# Exploring a nanobody's interface with a DUF3006 protein

The target is a DUF3006 family protein from Halobacteria.

Target sequence: MSTYTAVVDRIVDGETAVLLLEESDGHDTQLDLPAGDLPTDAQREGAVLTVTLVDGAVTSIQYQPTATHERRESAQKRLDRLSTPLRERNEESADDGAEHDS

Starting nanobody, numbered sequentially along the chain: QVQLVESGGGSVQAGGSLRLSCAASGSGLVTEYMGWYRQAPGKQRELVAAIKRDGSTNYADFVKGRFTISRDNAKNTVYLQMNSLKPEDTAVYYCKAVAYWEDNPGEFYFYWGQGTQVTVSS

The two are predicted to dock like this:
Amino acid sequence: MSTYTAVVDRIVDGETAVLLLEESDGHDTQLDLPAGDLPTDAQREGAVLTVTLVDGAVTSIQYQPTATHERRESAQKRLDRLSTPLRERNEESADDGAEHDS
Amino acid sequence: QVQLVESGGGSVQAGGSLRLSCAASGSGLVTEYMGWYRQAPGKQRELVAAIKRDGSTNYADFVKGRFTISRDNAKNTVYLQMNSLKPEDTAVYYCKAVAYWEDNPGEFYFYWGQGTQVTVSS
Repeated sequence: MSTYTAVVDRIVDGETAVLLLEESDGHDTQLDLPAGDLPTDAQREGAVLTVTLVDGAVTSIQYQPTATHERRESAQKRLDRLSTPLRERNEESADDGAEHDS
Repeated sequence: QVQLVESGGGSVQAGGSLRLSCAASGSGLVTEYMGWYRQAPGKQRELVAAIKRDGSTNYADFVKGRFTISRDNAKNTVYLQMNSLKPEDTAVYYCKAVAYWEDNPGEFYFYWGQGTQVTVSS
């Protein structure tokens, strides 16, 4: 019995869910299965799942709503930092006491 | 413990018919859908037909109206009526149930039957 954290990478044609199973060595393994095999609330890109395999066959899939939310928040925070406005780039050495022009 | 009990496989001449049955047992289990997969030697297992609890169906393209899936919700039983059988339909047919326990709908369990041989002679 092997248990994996997985993420829904994409839903192809509304019919096939592509899952990325997170291995303990950091390598992801792709698993494809019908989208209807997922719990209803997990049938979307970015859903986090726990997948259980026995003898290479999937025996259960558990949707993880809290982990899904946490991963979405972390990704949004990273995007927000990469989108830092250009004004912050202009703040060097302006030490003459002048106010920022609005 | 969940058990899937399959019946109805066998040998038939091309153009003939077979009816497969699969009954799921398990106290407190809700079957989200049930269906049939098949696997021929040297090929990957492939969906044949599935039917959801609400009666909606999904058929593989190769079925082309020859097979009809139905279910009896009172018996937790799915049926596959296979008509106009071709030698290409020769395979082991597996029943699948996708189900959850009524107190934990966020976890889906997968159950497979042992498989039943269907052989279609030319």

Every structure and binding outcome here is a computed prediction, with no experiment behind it.

## 1. E107→V

The binder's E107, in CDR3, hydrogen-bonds to S60 and rests against Q62, both on a target strand. Is E107→V a gain, a loss or neutral for binding?

Neutral, the prediction says. Valine gives up the hydrogen bond but still touches Q62, so that bond seems dispensable. The starting design remains the current lead.

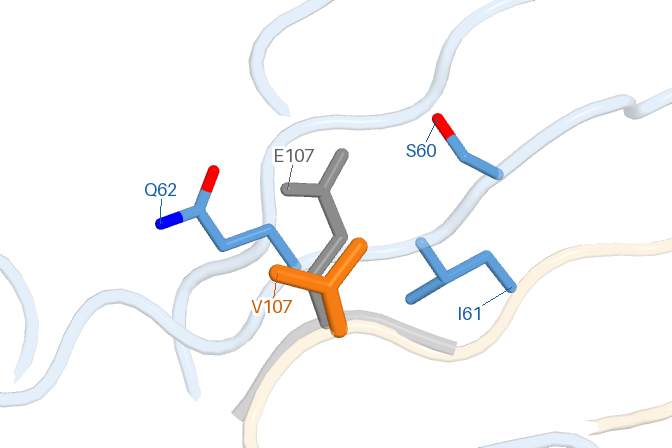
E107→V beside target S60, I61 and Q62, with the old side chain in gray, the new one in orange and the target in blue. Throughout, dashed lines are the polar contacts of just the one model drawn; some don't hold up in repeat predictions, and the text doesn't count them.

## 2. F108→L + Y109→N

Next along CDR3, F108 lies against the target's loop residues L38 and P39 and forms a backbone hydrogen bond with I61. Binder Y109 leans on target S60. Does F108→L + Y109→N give the target a stronger partner?

No, a weaker one is predicted. Leucine keeps the phenylalanine's contacts, while asparagine only grazes T59 and S60. Removing two neighboring rings may thin the packing, but this variant cannot apportion the loss.

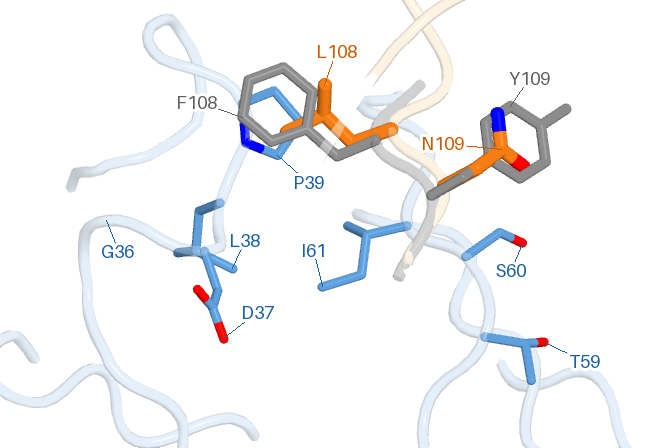
F108→L + Y109→N with target G36 to P39 and T59 to I61.

## 3. F108→I

This mutation changes only the binder ring that covers target L38 and P39. If we make F108→I, do we lose affinity?

Yes, predicted affinity falls sharply, and no reliable bound arrangement emerges. Isoleucine is hydrophobic too, but it branches right beside the backbone, a shape that may fit this spot poorly.

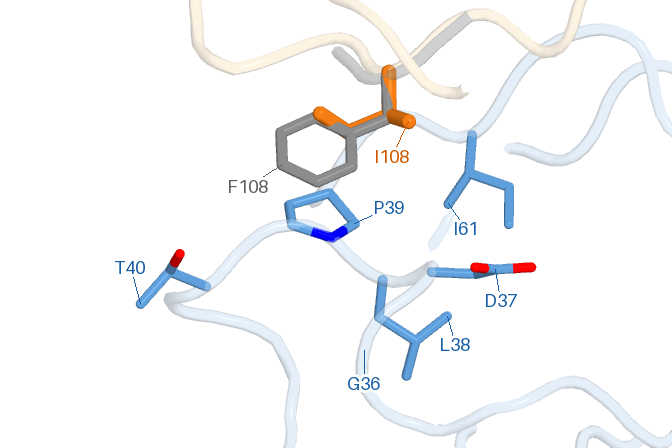
F108→I with target G36 to T40 and I61.

## 4. K96→S + N104→T

In CDR3, K96 forms a salt bridge with D37, on a helical stretch of the target, and N104 just brushes target Q62. Would we regret ordering K96→S + N104→T?

Probably: predicted binding is much worse, and the nanobody's placement becomes uncertain. Serine has neither the charge nor the reach to replace lysine, so the lost salt bridge is the natural suspect, though neither mutation is tested alone.

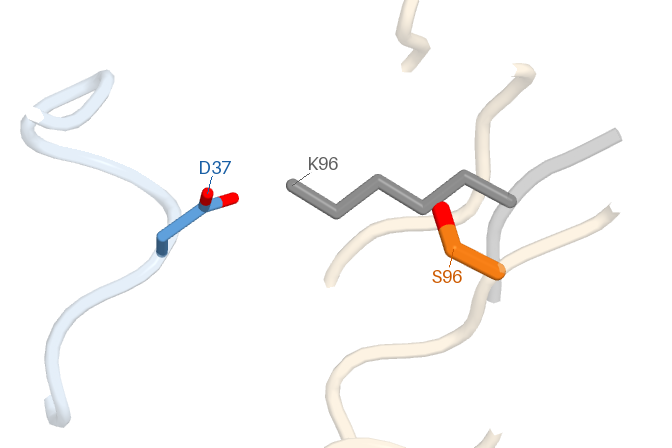
K96→S next to target D37.

## 5. F110→P

The side chain of CDR3 residue F110 touches target D37, V58, T59 and I61, and its backbone hydrogen-bonds to T59. With F110→P, does the binder become less sticky?

Yes, far less sticky in the model, which finds no convincing complex. Proline lacks a backbone NH and restricts the chain's shape, so it likely disrupts the pairing with the target strand.

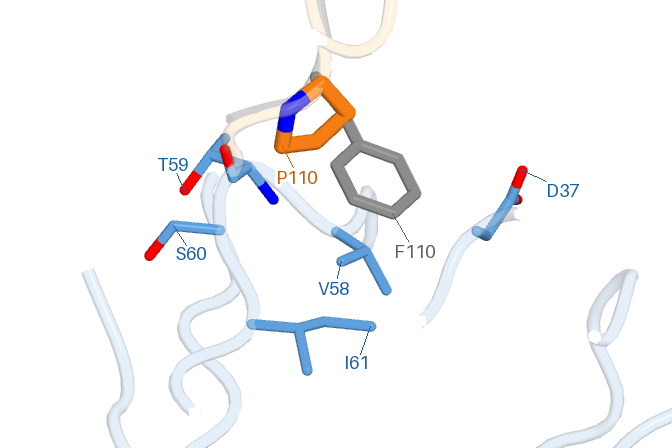
F110→P laid onto the earlier design's pose, with target D37 and V58 to I61.

## 6. Y33→R

Over in CDR1, Y33 sits against target G36 and hydrogen-bonds to D37. Should we call Y33→R a gain, a loss or neutral?

A large predicted gain. Arginine keeps the G36 contact and turns the hydrogen bond into a salt bridge. The acidic D37 now has two positive partners on the binder, R33 and K96, which plausibly explains the improvement. This variant becomes the current lead.

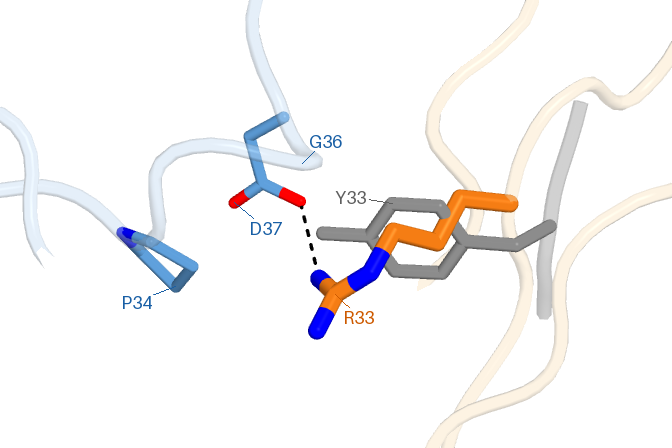
Y33→R with target P34, G36 and D37.

## 7. V98→L + E107→F

The current lead's V98, in CDR3, nestles against target D37, while E107 meets target S60 and Q62. Does V98→L + E107→F make a stronger partner?

No, a much weaker one by prediction, with no trustworthy docking position. Leucine might crowd the salt bridges at D37, or phenylalanine might sit badly against the polar strand residues. The pair leaves both possibilities open.

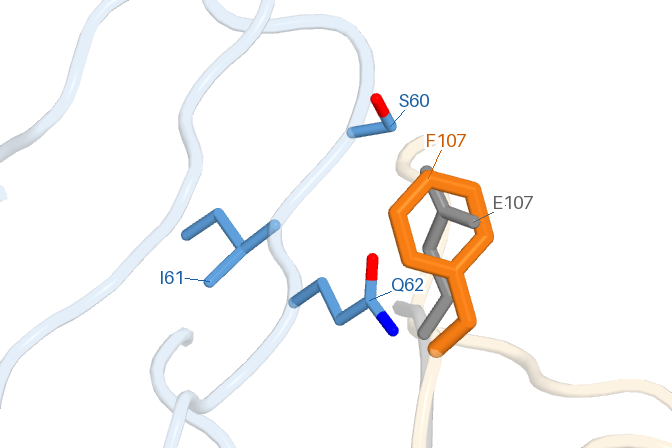
E107→F beside target S60, I61 and Q62.

## 8. E107→Q

Binder E107 carries a negative charge and hydrogen-bonds to target S60. Does swapping in its neutral counterpart, E107→Q, cost affinity?

No, modelled affinity holds. Glutamine lets go of S60 and stays against Q62, as valine did. Neither the charge nor the hydrogen bond appears necessary, and the current lead stays.

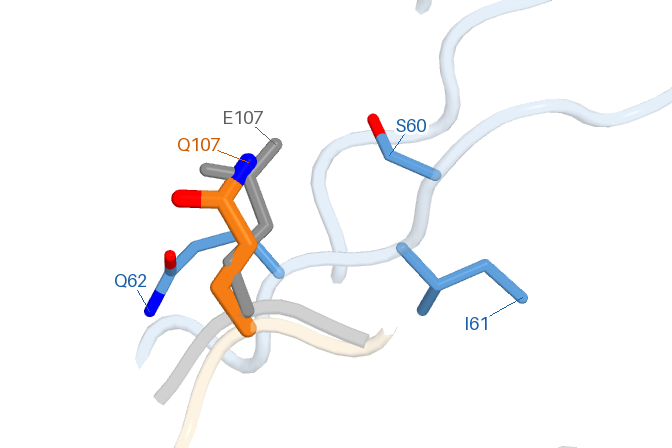
E107→Q alongside target S60, I61 and Q62.

## 9. E107→D + F110→Y

Binder E107 reaches target S60 and Q62, and F110 fits among D37, V58, T59 and I61. Is E107→D + F110→Y an order we would regret?

Probably, since predicted binding drops a long way. Aspartate loses S60 but keeps Q62. Tyrosine retains the ring's contacts and even adds a hydrogen bond to the D37 backbone. The contacts don't explain the drop. Burying a hydroxyl can cost more than its new bond repays, but the aspartate could also be responsible.

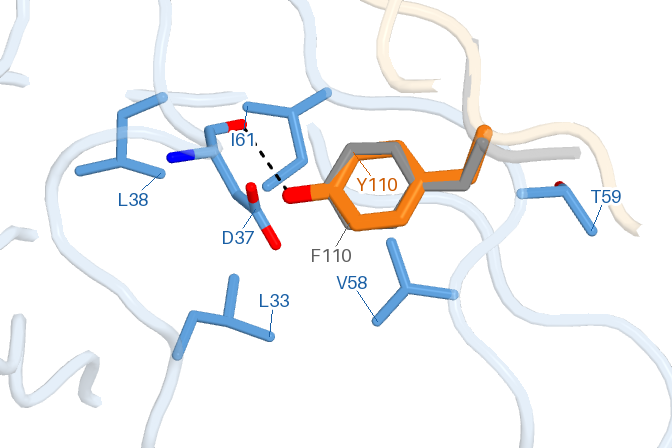
F110→Y among target L33, D37, L38, V58, T59 and I61.

## 10. F108→L

In the current lead, F108 still covers target L38 and P39. Does F108→L on its own leave the binder less sticky?

No, it is predicted to be about equally sticky. Leucine loses L38 but keeps P39 and the backbone bond to I61. Its branch lies farther from the backbone than isoleucine's, which may make it a better stand-in here. The binder keeps F108.

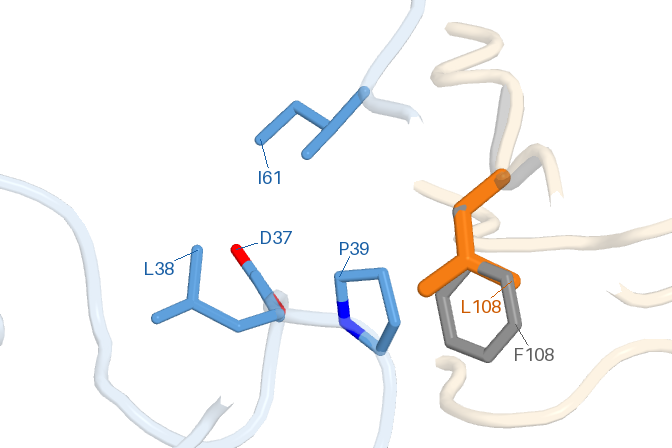
F108→L with target D37, L38, P39 and I61.

## 11. R33→F + F110→Y

Binder R33 touches target G36 and forms a salt bridge with D37, while F110 lies between D37 and the target strand. How does R33→F + F110→Y come out: gain, loss or neutral?

A large predicted loss, without a dependable binding position. Phenylalanine at 33 can offer D37 neither a charge nor a conventional hydrogen bond. Still, both variants containing Y110 have fared badly, so either mutation could contribute.

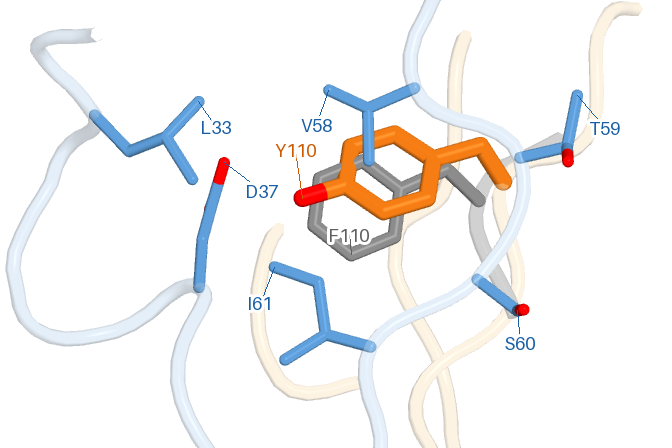
F110→Y with target L33, D37 and V58 to I61.

## 12. G106→S

The current lead's G106, in CDR3, only skims target I61, Q62 and Y63. Would G106→S give the target a stronger partner?

No, the prediction is an equivalent one. Serine makes a backbone hydrogen bond with Y63, while binder E107 loses its packing against S60. Glycine made that same backbone bond in the starting design, so the added side chain seems to offer little. G106 stays.

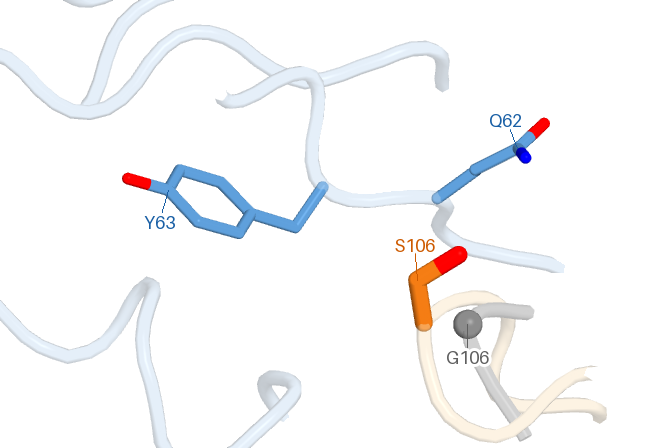
G106→S near target Q62 and Y63.

## 13. V98→E + E107→K

Binder V98 touches target D37, and E107 hydrogen-bonds to target S60. Do we lose affinity with V98→E + E107→K?

Yes, computed affinity falls steeply, and the model cannot place the binder with confidence. Glutamate at 98 would put a negative charge beside D37, likely repelling it and competing for the binder's R33 and K96. The lysine's share of the loss is unknown.

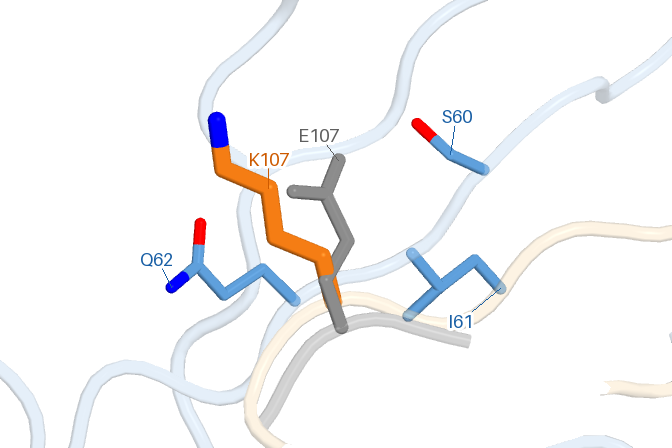
E107→K laid onto the earlier design's pose, with target S60, I61 and Q62.

## 14. Y109→N

The binder's Y109 rests its ring on target S60. Would we regret ordering Y109→N alone?

Not really; predicted binding is essentially unchanged. Asparagine makes only glancing contact with T59 and S60, and binder G106 gains a backbone hydrogen bond to Q62. The ring looks optional here, though the current lead keeps it.

F108→L and Y109→N are thus each tolerated alongside R33, although together they hurt the starting design. Either small costs add up or the background matters.

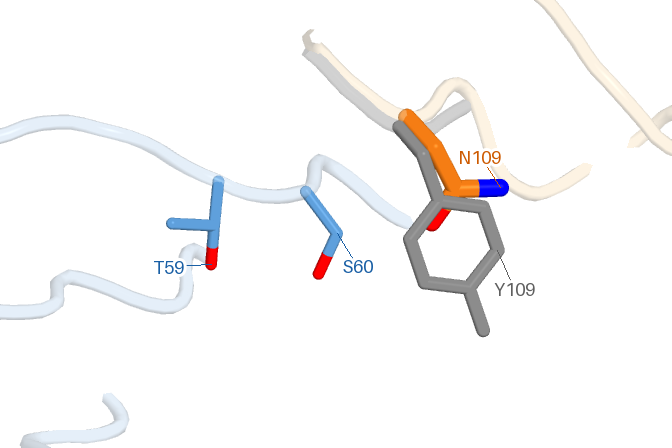
Y109→N beside target T59 and S60.

## 15. E107→T + F110→I

Binder E107 contacts target S60 and Q62, and F110 spans D37, V58, T59 and I61. With E107→T + F110→I, does the binder become less sticky?

No, it is predicted to become stickier, and both mutations join the current lead. Threonine touches just Q62. Isoleucine packs against D37 and V58 and preserves the backbone bond to T59.

The contacts shrink, so they don't account for the gain. Both new residues are beta-branched and favor an extended backbone, which might help CDR3 lie along the target strand. Neither can be credited separately.

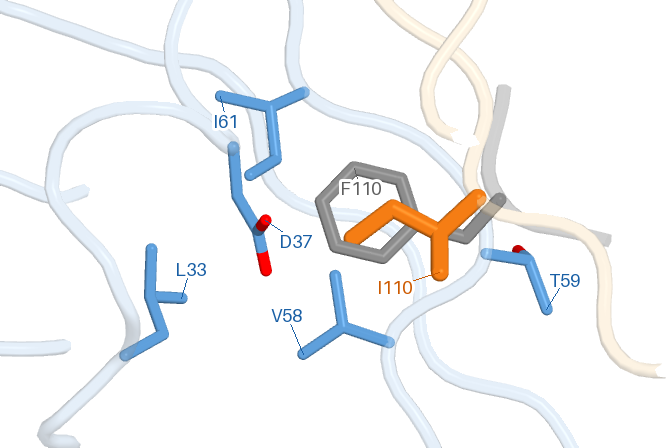
F110→I among target L33, D37, V58, T59 and I61.

## 16. F108→L

Binder F108 now sits between T107 and the Y109–I110 pair, still touching target L38 and P39. In this setting, is F108→L a gain, a loss or neutral?

A predicted loss, so F108 stays. Leucine keeps L38, P39 and the I61 backbone bond, leaving no obvious missing contact. Perhaps the ring at 108 matters more once a nearby ring is gone, which would also fit the result for F108→L + Y109→N.

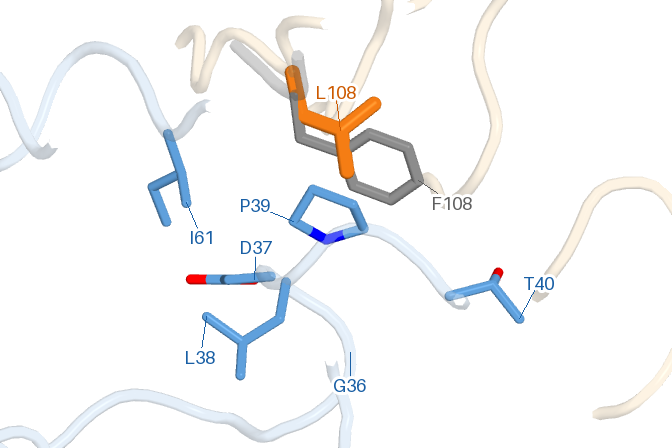
F108→L with target G36 to T40 and I61.

## 17. F108→E

The current lead's F108 meets a hydrophobic patch formed by target L38 and P39. Does F108→E offer the target a stronger partner?

No, a far weaker one is expected. Glutamate keeps P39 and the I61 backbone bond but loses L38, while binder R33 gains a hydrogen bond to the G36 backbone. That is apparently poor compensation for placing a charge on a nonpolar surface near the acidic D37.

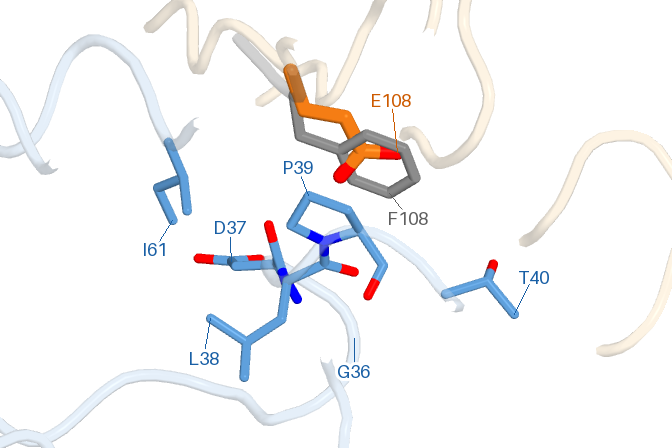
F108→E with target G36 to T40 and I61.

## 18. F108→W

Binder F108 presents a single ring to target L38 and P39. If we enlarge it with F108→W, do we lose affinity?

No, predicted affinity is about the same. Tryptophan spreads across D37, L38, P39 and T40 and keeps the I61 backbone bond, and binder R33 again picks up the G36 backbone. There seems to be room for a bigger ring but little reward, so the current lead stands.

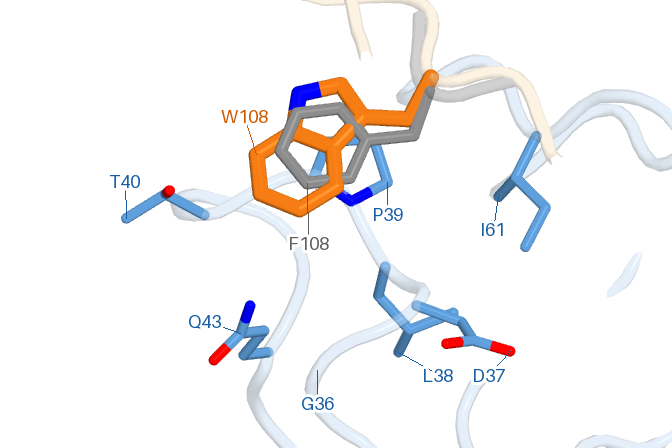
F108→W with target G36 to T40, Q43 and I61.

## 19. F108→W + I110→F

Binder F108 covers target L38 and P39, and I110 touches D37 and V58. Is F108→W + I110→F something we would regret ordering?

Not really; modelled binding is about level with the current lead, which stays. Tryptophan contacts D37, L38 and P39, and phenylalanine reaches target L33, D37, V58, T59 and I61. Both backbone bonds survive, but binder R33 loses its packing against G36. With W108 present, isoleucine and phenylalanine at 110 look interchangeable, another reason not to credit the earlier gain to I110 alone.

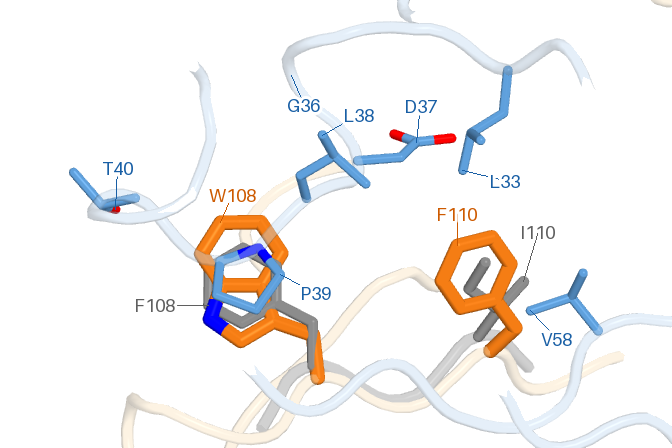
F108→W + I110→F with target L33, G36 to T40 and V58.

## What this target wants

The best design carries Y33→R + E107→T + F110→I. It has a confidently modelled interface and is predicted to bind much better than the start.

Final sequence: QVQLVESGGGSVQAGGSLRLSCAASGSGLVTERMGWYRQAPGKQRELVAAIKRDGSTNYADFVKGRFTISRDNAKNTVYLQMNSLKPEDTAVYYCKAVAYWEDNPGTFYIYWGQGTQVTVSS

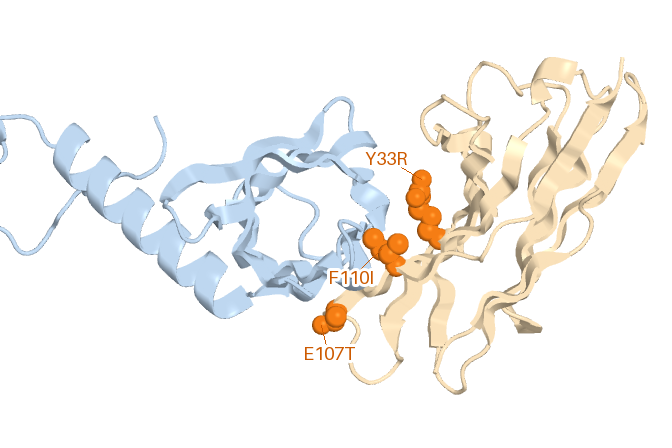
The final complex, with the target in pale blue, the binder in pale orange and the side chains changed from the start as orange spheres.

The predictions favor positive charge around target D37. The binder's R33 and K96 both form salt bridges with it, and V98 packs alongside. Arginine at 33 is the one large gain traceable to a single mutation. Keeping K96 and V98 is the cautious choice, since variants changing them fare badly, though always with a second mutation present.

They also favor a CDR3 backbone that pairs with the target strand, with binder positions 106, 108 and 110 bonding to Y63, I61 and T59. Position 108 does best with phenylalanine or tryptophan over L38 and P39, while leucine works only in some settings. Position 110 suits a hydrophobic isoleucine or phenylalanine against V58.

There is more freedom at binder position 107, which accepts valine, glutamine or threonine as well as glutamate. Serine at 106 and asparagine at 109 are also tolerated.

The predictions argue against proline at 110 and isoleucine or glutamate at 108, and, less directly, against tyrosine at 110 or an acid at 98. Extra contacts alone do not promise better predicted binding: the favored designs match charge at D37, cover the hydrophobic patches and keep the backbone paired.